# Fitting a minibinder to an ASCH domain

How can a small helical protein suit a surface where greasy side chains, exposed backbone and charged groups lie close together? Nonpolar groups favor burial, while polar ones need new partners when they give up their water. That is the problem posed by this site on an ASCH domain-containing protein from Carnobacteriaceae.

Target sequence, possibly one domain of the full protein: MHYFMGLYDRPFELVSSGKKTVEVRLNDIKRRKLKIGDIITFNKLTNPFEEVTVRIKDLTYYQTFKEMYQDIPAKTFGSEDVTLEEMLEKTHVIYPPEKEQEWGTLAISFVRSSED

Starting minibinder, 75 residues: GKEEKNFLYQKFKNQFGDLDEEQLPVIKVAVKQYKKFFSKEIIREALEEFGKELEKIIGKELAEEKLAELLKVLQ

The predicted pose of the binder on its target:
Amino acid sequence: MHYFMGLYDRPFELVSSGKKTVEVRLNDIKRRKLKIGDIITFNKLTNPFEEVTVRIKDLTYYQTFKEMYQDIPAKTFGSEDVTLEEMLEKTHVIYPPEKEQEWGTLAISFVRSSED
Amino acid sequence: GKEEKNFLYQKFKNQFGDLDEEQLPVIKVAVKQYKKFFSKEIIREALEEFGKELEKIIGKELAEEKLAELLKVLQ
């Protein structure tokens, strides 16, 4: 399957440079359809003409973002200079804790298609 | 033009699908930024066409509510 997702400028740039190889989401009904080998095209939210395409390498499920961030190195998310608490604060701005509790969380590991 | 509207329509359809609640703030950011590249009229037309697709997925009443929120951001 081929999916499309938007990224803010900094995460987009980190995916494009290869520094960010994991993206996080709620494990909602749409995300539960993802499979290893699926294709994601990310676009920069501030410029609709900038895109980067990746292939899903792995899918890892956690009940909470805290558990995920304690298990996966922060640099793979592009978060080398931030504390666990800072990562959780930023994540919960986008994904409220009540939705996290309802659905659980998903780490999507990927490789840029040009590196296959 | 017609080509620009179709480009934006495909962006909305592909990236935002059924307008999950957590995606609405992200789409609002995109709509605001797209004014740098496209006229308000073209963006509005693409959003309205996307709204028709939403009706098929989430129903007319909810789709109209979400579309109205996006159109408000365009102003």

Each design makes one change to the current lead, the best design so far, and is compared with it. All structures and outcomes here are predictions from a model, and none has been tested by experiment.

## The start of helix 2

What does E22I do at the beginning of the binder's second helix? The design comes out about level in the prediction, and Glu22 stays. The glutamate only grazes target Ile94, and isoleucine finds no lasting partner, so little seems to be at stake here, although binder Lys11 gains a hydrogen bond to target Asn43.

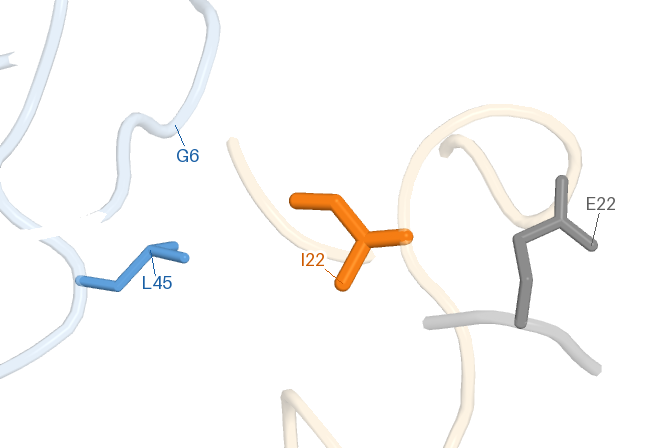
E22I near target Gly6 and Leu45, with the old binder laid onto the new pose, the old side chain gray, the new one orange and target residues blue. In every panel, a dashed line is a polar contact in that particular model; the discussion ignores those that don't recur across predictions.

## Along the target loop from Leu45 to Phe49

What happens when F7Y adds a hydroxyl to a ring in helix 1? The design scores below the current lead. Binder Phe7 rests against target Pro48 and Phe49, and a polar tip may suit these nonpolar neighbors poorly, but the tyrosine design has no reliable pose to confirm this.

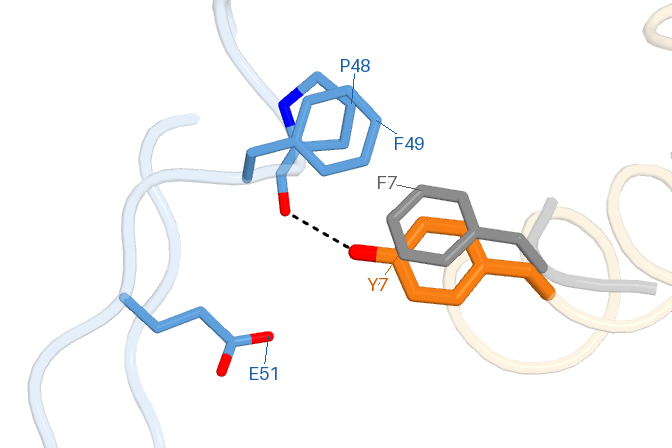
F7Y beside target Pro48, Phe49 and Glu51.

How does F37R, which trades a ring in helix 2 for a positive charge, fare? It comes out behind in the prediction. Binder Phe37 covers target Asn47, Pro48 and Phe49. The arginine design cannot be placed with confidence, so lost packing is only a likely explanation.

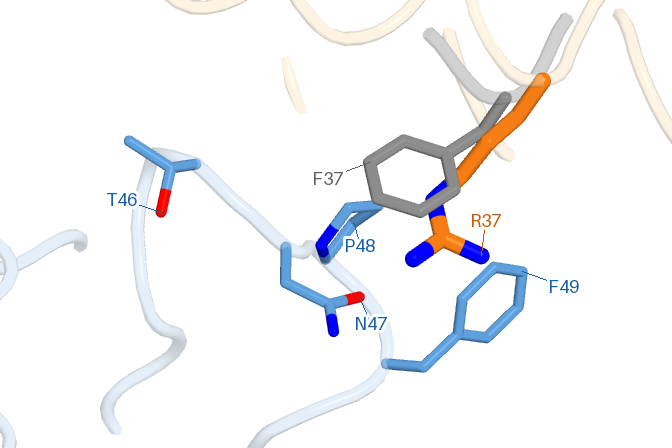
F37R with target Thr46, Asn47, Pro48 and Phe49.

What about A30S, which adds a hydroxyl midway along helix 2? The modelled interface improves greatly, and this design becomes the current lead. Binder Ala30 only brushes target Leu45, whereas serine hydrogen-bonds to its backbone, probably satisfying a polar group where space is tight.

Elsewhere, binder Asp18 leaves target Lys30 to touch Met5, hydrogen-bond to the Gly6 backbone and form a salt bridge with Arg25. Binder Gln15 loses its hydrogen bond to target Asn43.

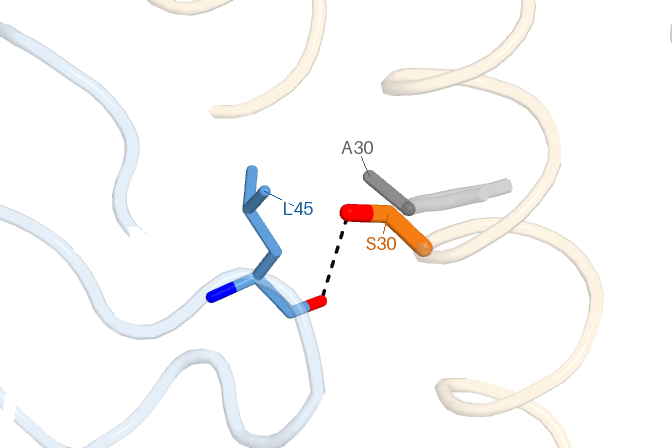
A30S next to target Leu45.

What follows from K11Y in helix 1? The design falls far behind in the prediction. In the starting complex, binder Lys11 lies against target Pro48, hydrogen-bonds to its backbone and pairs with target Glu51. Tyrosine presumably cannot replace that flexible, charged arm, though its own pose is uncertain.

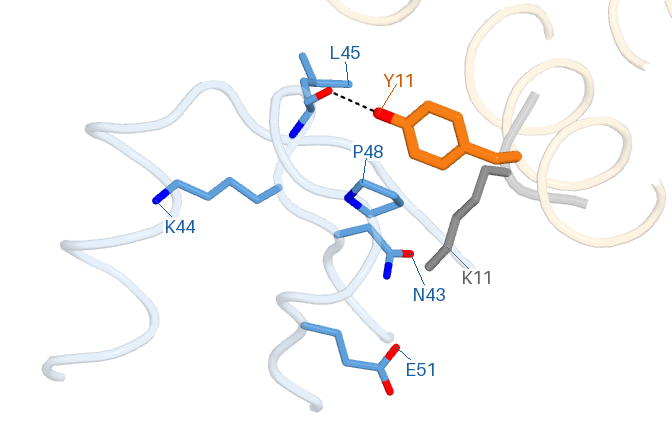
K11Y among target Asn43, Lys44, Leu45, Pro48 and Glu51.

How does F38W, a larger ring in the loop after helix 2, compare? It scores far below the current lead. Binder Phe38 meets target Phe49 ring to ring. Tryptophan may be too bulky there, but no dependable pose is available to show it.

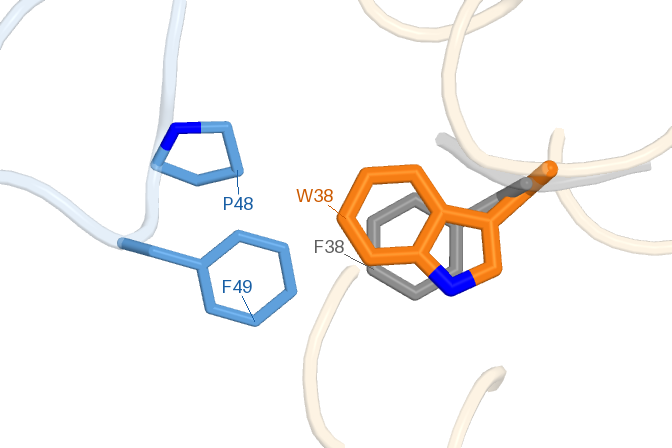
F38W with target Pro48 and Phe49.

What difference does the extra methyl of S30T make? The modelled interface deteriorates sharply. Threonine touches target Leu45 but lacks serine's hydrogen bond to the backbone, and binder Val29 loses contact with target Tyr8. The branch probably keeps the hydroxyl from pointing where it is needed.

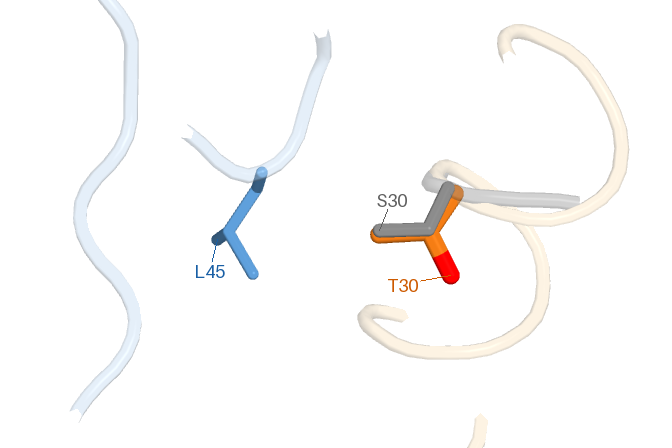
S30T next to target Leu45.

## Around target Tyr8 and Lys30

What happens when V26E puts an acid in place of a nonpolar residue in helix 2? The design comes out ahead in the prediction and becomes the current lead. Valine contacts only target Leu45, while the longer glutamate also reaches Tyr8, which may explain the gain.

Binder Gln15 moves from target Leu45 to Asn43, and binder Phe16 settles against Leu45. Binder Asp18 gives up target Met5 and Gly6 and forms a salt bridge with Lys30.

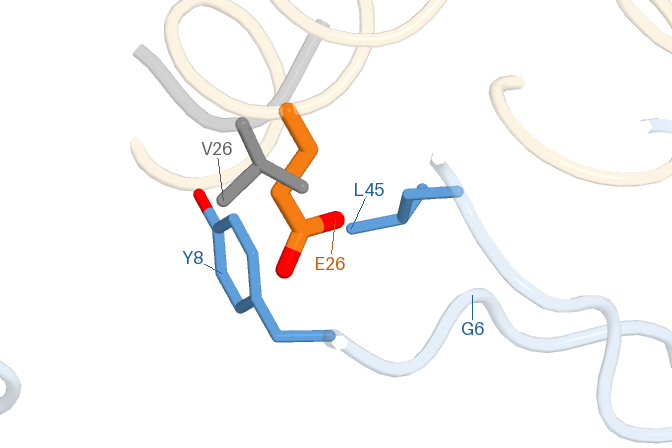
V26E with target Gly6, Tyr8 and Leu45.

How does D20Y fare in the loop between helices 1 and 2? It scores far below the current lead. Binder Asp20 forms a salt bridge with target Lys30, whereas tyrosine holds no stable contact. Binder Asp18 gains packing against that lysine and binder Gln15 loses target Asn43, but the missing charge pair is the likeliest cause.

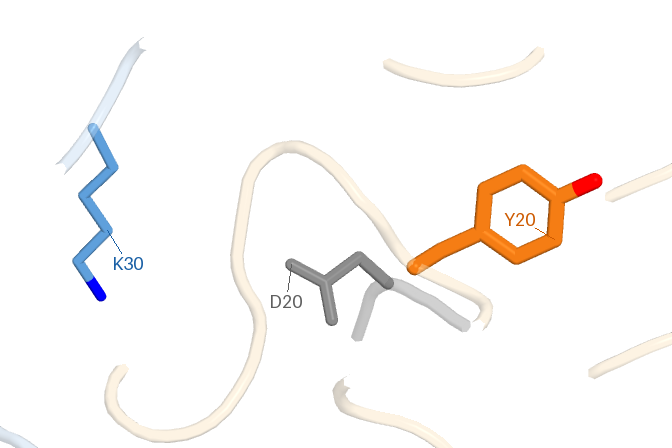
D20Y beside target Lys30.

What does removing a charge with E26L do? The modelled interface is essentially unchanged, so Glu26 is kept. Leucine contacts target Tyr8 and Leu45 just as glutamate does, suggesting that reach matters more than charge at this position.

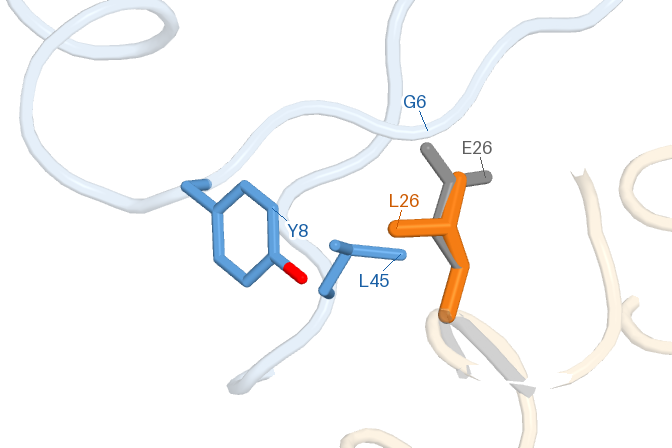
E26L with target Gly6, Tyr8 and Leu45.

## Helix 2 against the target loop

What if F37L swaps the ring for a smaller nonpolar group? The design comes out far behind in the prediction. Phenylalanine lies against target Asn47, Pro48 and Phe49, while leucine merely skims Thr46, Asn47 and Pro48. Together with the arginine result, this suggests that the loop favors a broad aromatic face.

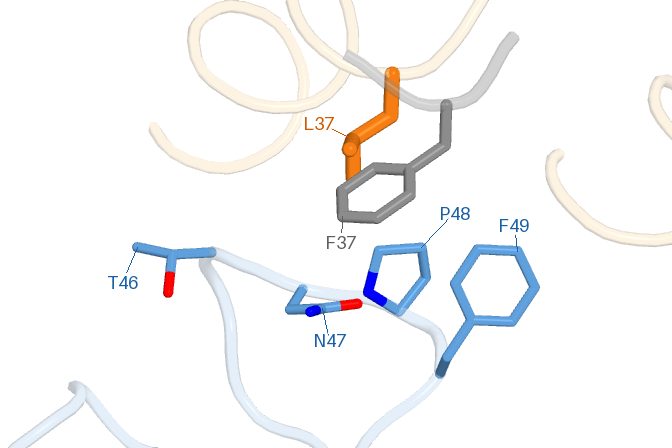
F37L with target Thr46, Asn47, Pro48 and Phe49.

And S30Y, which carries the hydroxyl on a ring? The modelled interface deteriorates severely. No trustworthy pose emerges, but tyrosine is probably too long to reproduce serine's hydrogen bond to the backbone of target Leu45. As with threonine, simply having a hydroxyl appears insufficient.

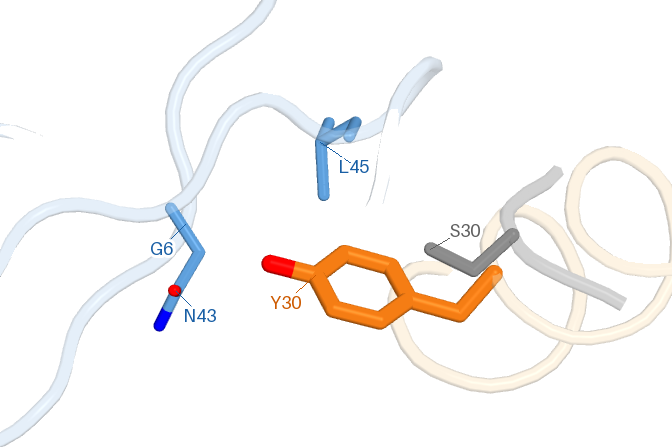
S30Y among target Gly6, Asn43 and Leu45.

## The binder's connecting loop and its flanks

What comes of N14G, which removes a side chain late in helix 1? The design scores far below the current lead. Binder Asn14 leans on target Phe4, while glycine only grazes Phe4, Met5, Gly6 and Lys30, and the pose shifts. Binder Gln15 slides from target Asn43 to Leu45, binder Phe16 loses Leu45, and binder Asp18 loses its salt bridge to Lys30. Glycine may both remove a support and loosen the helix.

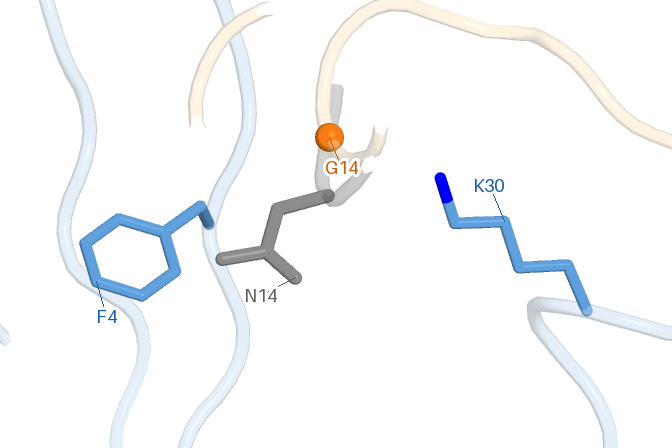
N14G near target Phe4 and Lys30, with the old binder laid onto the new pose.

How does D20E, the same charge on a longer arm, compare? It comes out behind in the prediction. Aspartate's salt bridge to target Lys30 is lost, and glutamate sits near target Asp28, where repulsion is likely. Binder Gln15 again moves from target Asn43 to Leu45, which binder Phe16 releases.

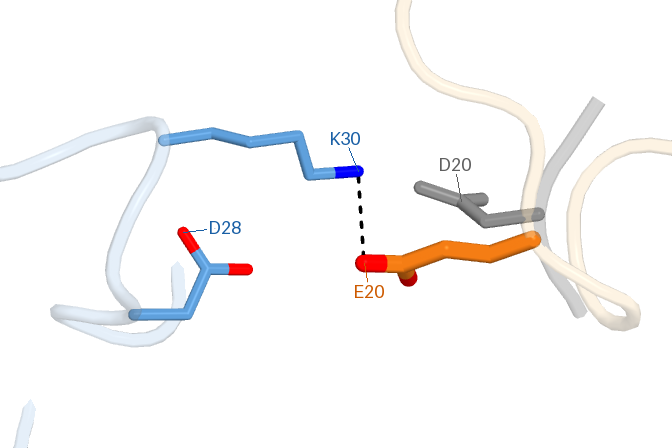
D20E with target Asp28 and Lys30.

What does Q23E do by turning an amide into an acid early in helix 2? The modelled interface improves, making this design the current lead. Glutamine hardly meets target Lys30, whereas the similarly sized glutamate forms a salt bridge with it. Binder Glu22 also gains packing and a salt bridge with target Arg25, so better charge matching probably accounts for the result.

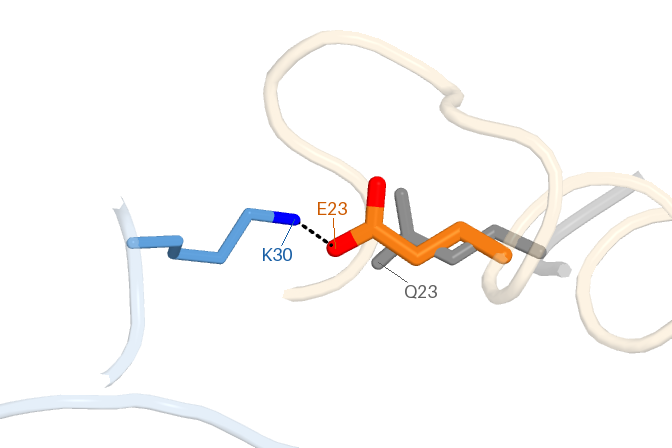
Q23E beside target Lys30.

What about P25K, a little further along that helix? It scores on a par with the current lead, and Pro25 stays. Proline has only glancing contact with target Tyr8, and lysine has no persistent partner. Binder Glu22 loses its packing against target Arg25 and a salt bridge with Arg31, but also escapes the like charge of Asp28, so these effects may offset one another.

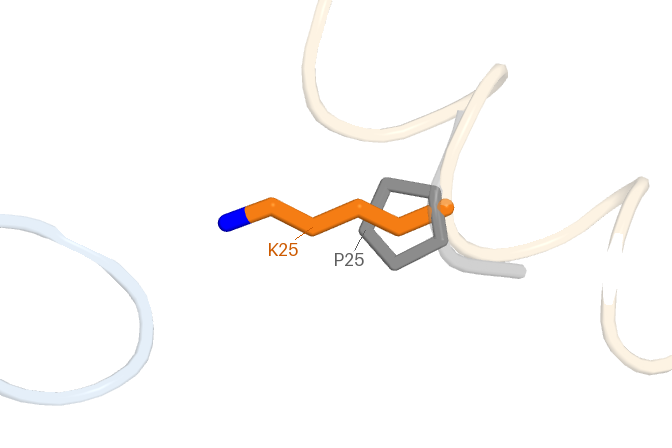
P25K, with no target residue near enough to draw.

What happens when G17I adds a branched side chain to the connecting loop? The design scores above the current lead and replaces it. Glycine makes no lasting contact, while isoleucine rests against target Lys30, plausibly along its hydrocarbon stem. Binder Lys11, Gln15 and Glu21 gain packing against target Pro48, Phe4 and Lys99 respectively, while binder Phe16 loses target Leu45.

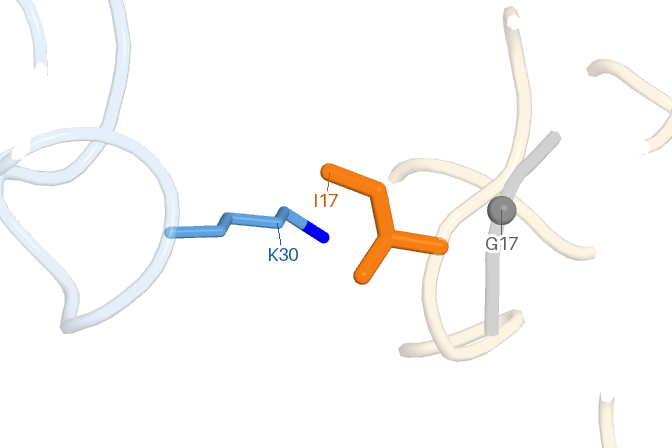
G17I beside target Lys30.

## The whole interface

Which design is best overall? It is the one carrying A30S, V26E, Q23E and G17I, which comes out far ahead of the start in the prediction and has a confidently modelled interface.

Its sequence: GKEEKNFLYQKFKNQFIDLDEEELPEIKVSVKQYKKFFSKEIIREALEEFGKELEKIIGKELAEEKLAELLKVLQ

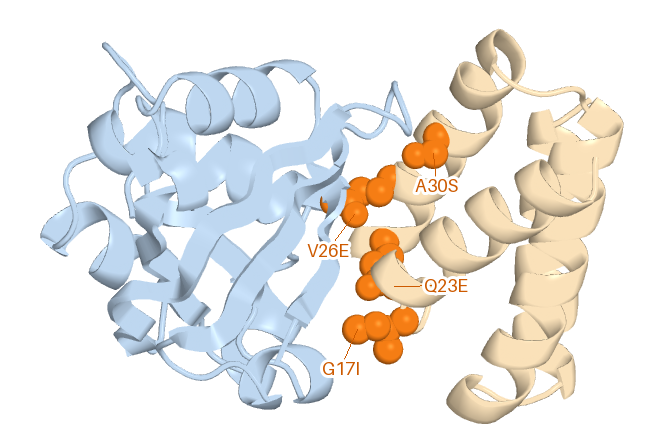
The final complex, with the target pale blue, the binder pale orange and side chains that differ from the start as orange spheres.

What does this target want from a binder? Against target Pro48 and Phe49, the predictions favor phenylalanines at binder positions 7, 37 and 38, with binder Lys11 hydrogen-bonding to the Pro48 backbone. They favor serine at position 30, small enough to bond to the backbone of target Leu45. Position 26 does best with a side chain that spans target Tyr8 and Leu45, whether glutamate or leucine, and position 14 with asparagine against target Phe4.

Around target Lys30, the predictions favor acids at binder positions 20 and 23, alongside Asp18, with nonpolar packing from Ile17. Binder Glu22 pairs with target Arg25 and Arg31 in the final model, although replacing it made little difference in the starting design.

The predictions argue against altering the three phenylalanines, putting tyrosine at 11 or glycine at 14, and adding a branch or ring at 30. At position 20 they disfavor both dropping the charge and extending it toward target Asp28. Even conservative changes can lower predicted binding here, so length and shape deserve as much attention as chemical class.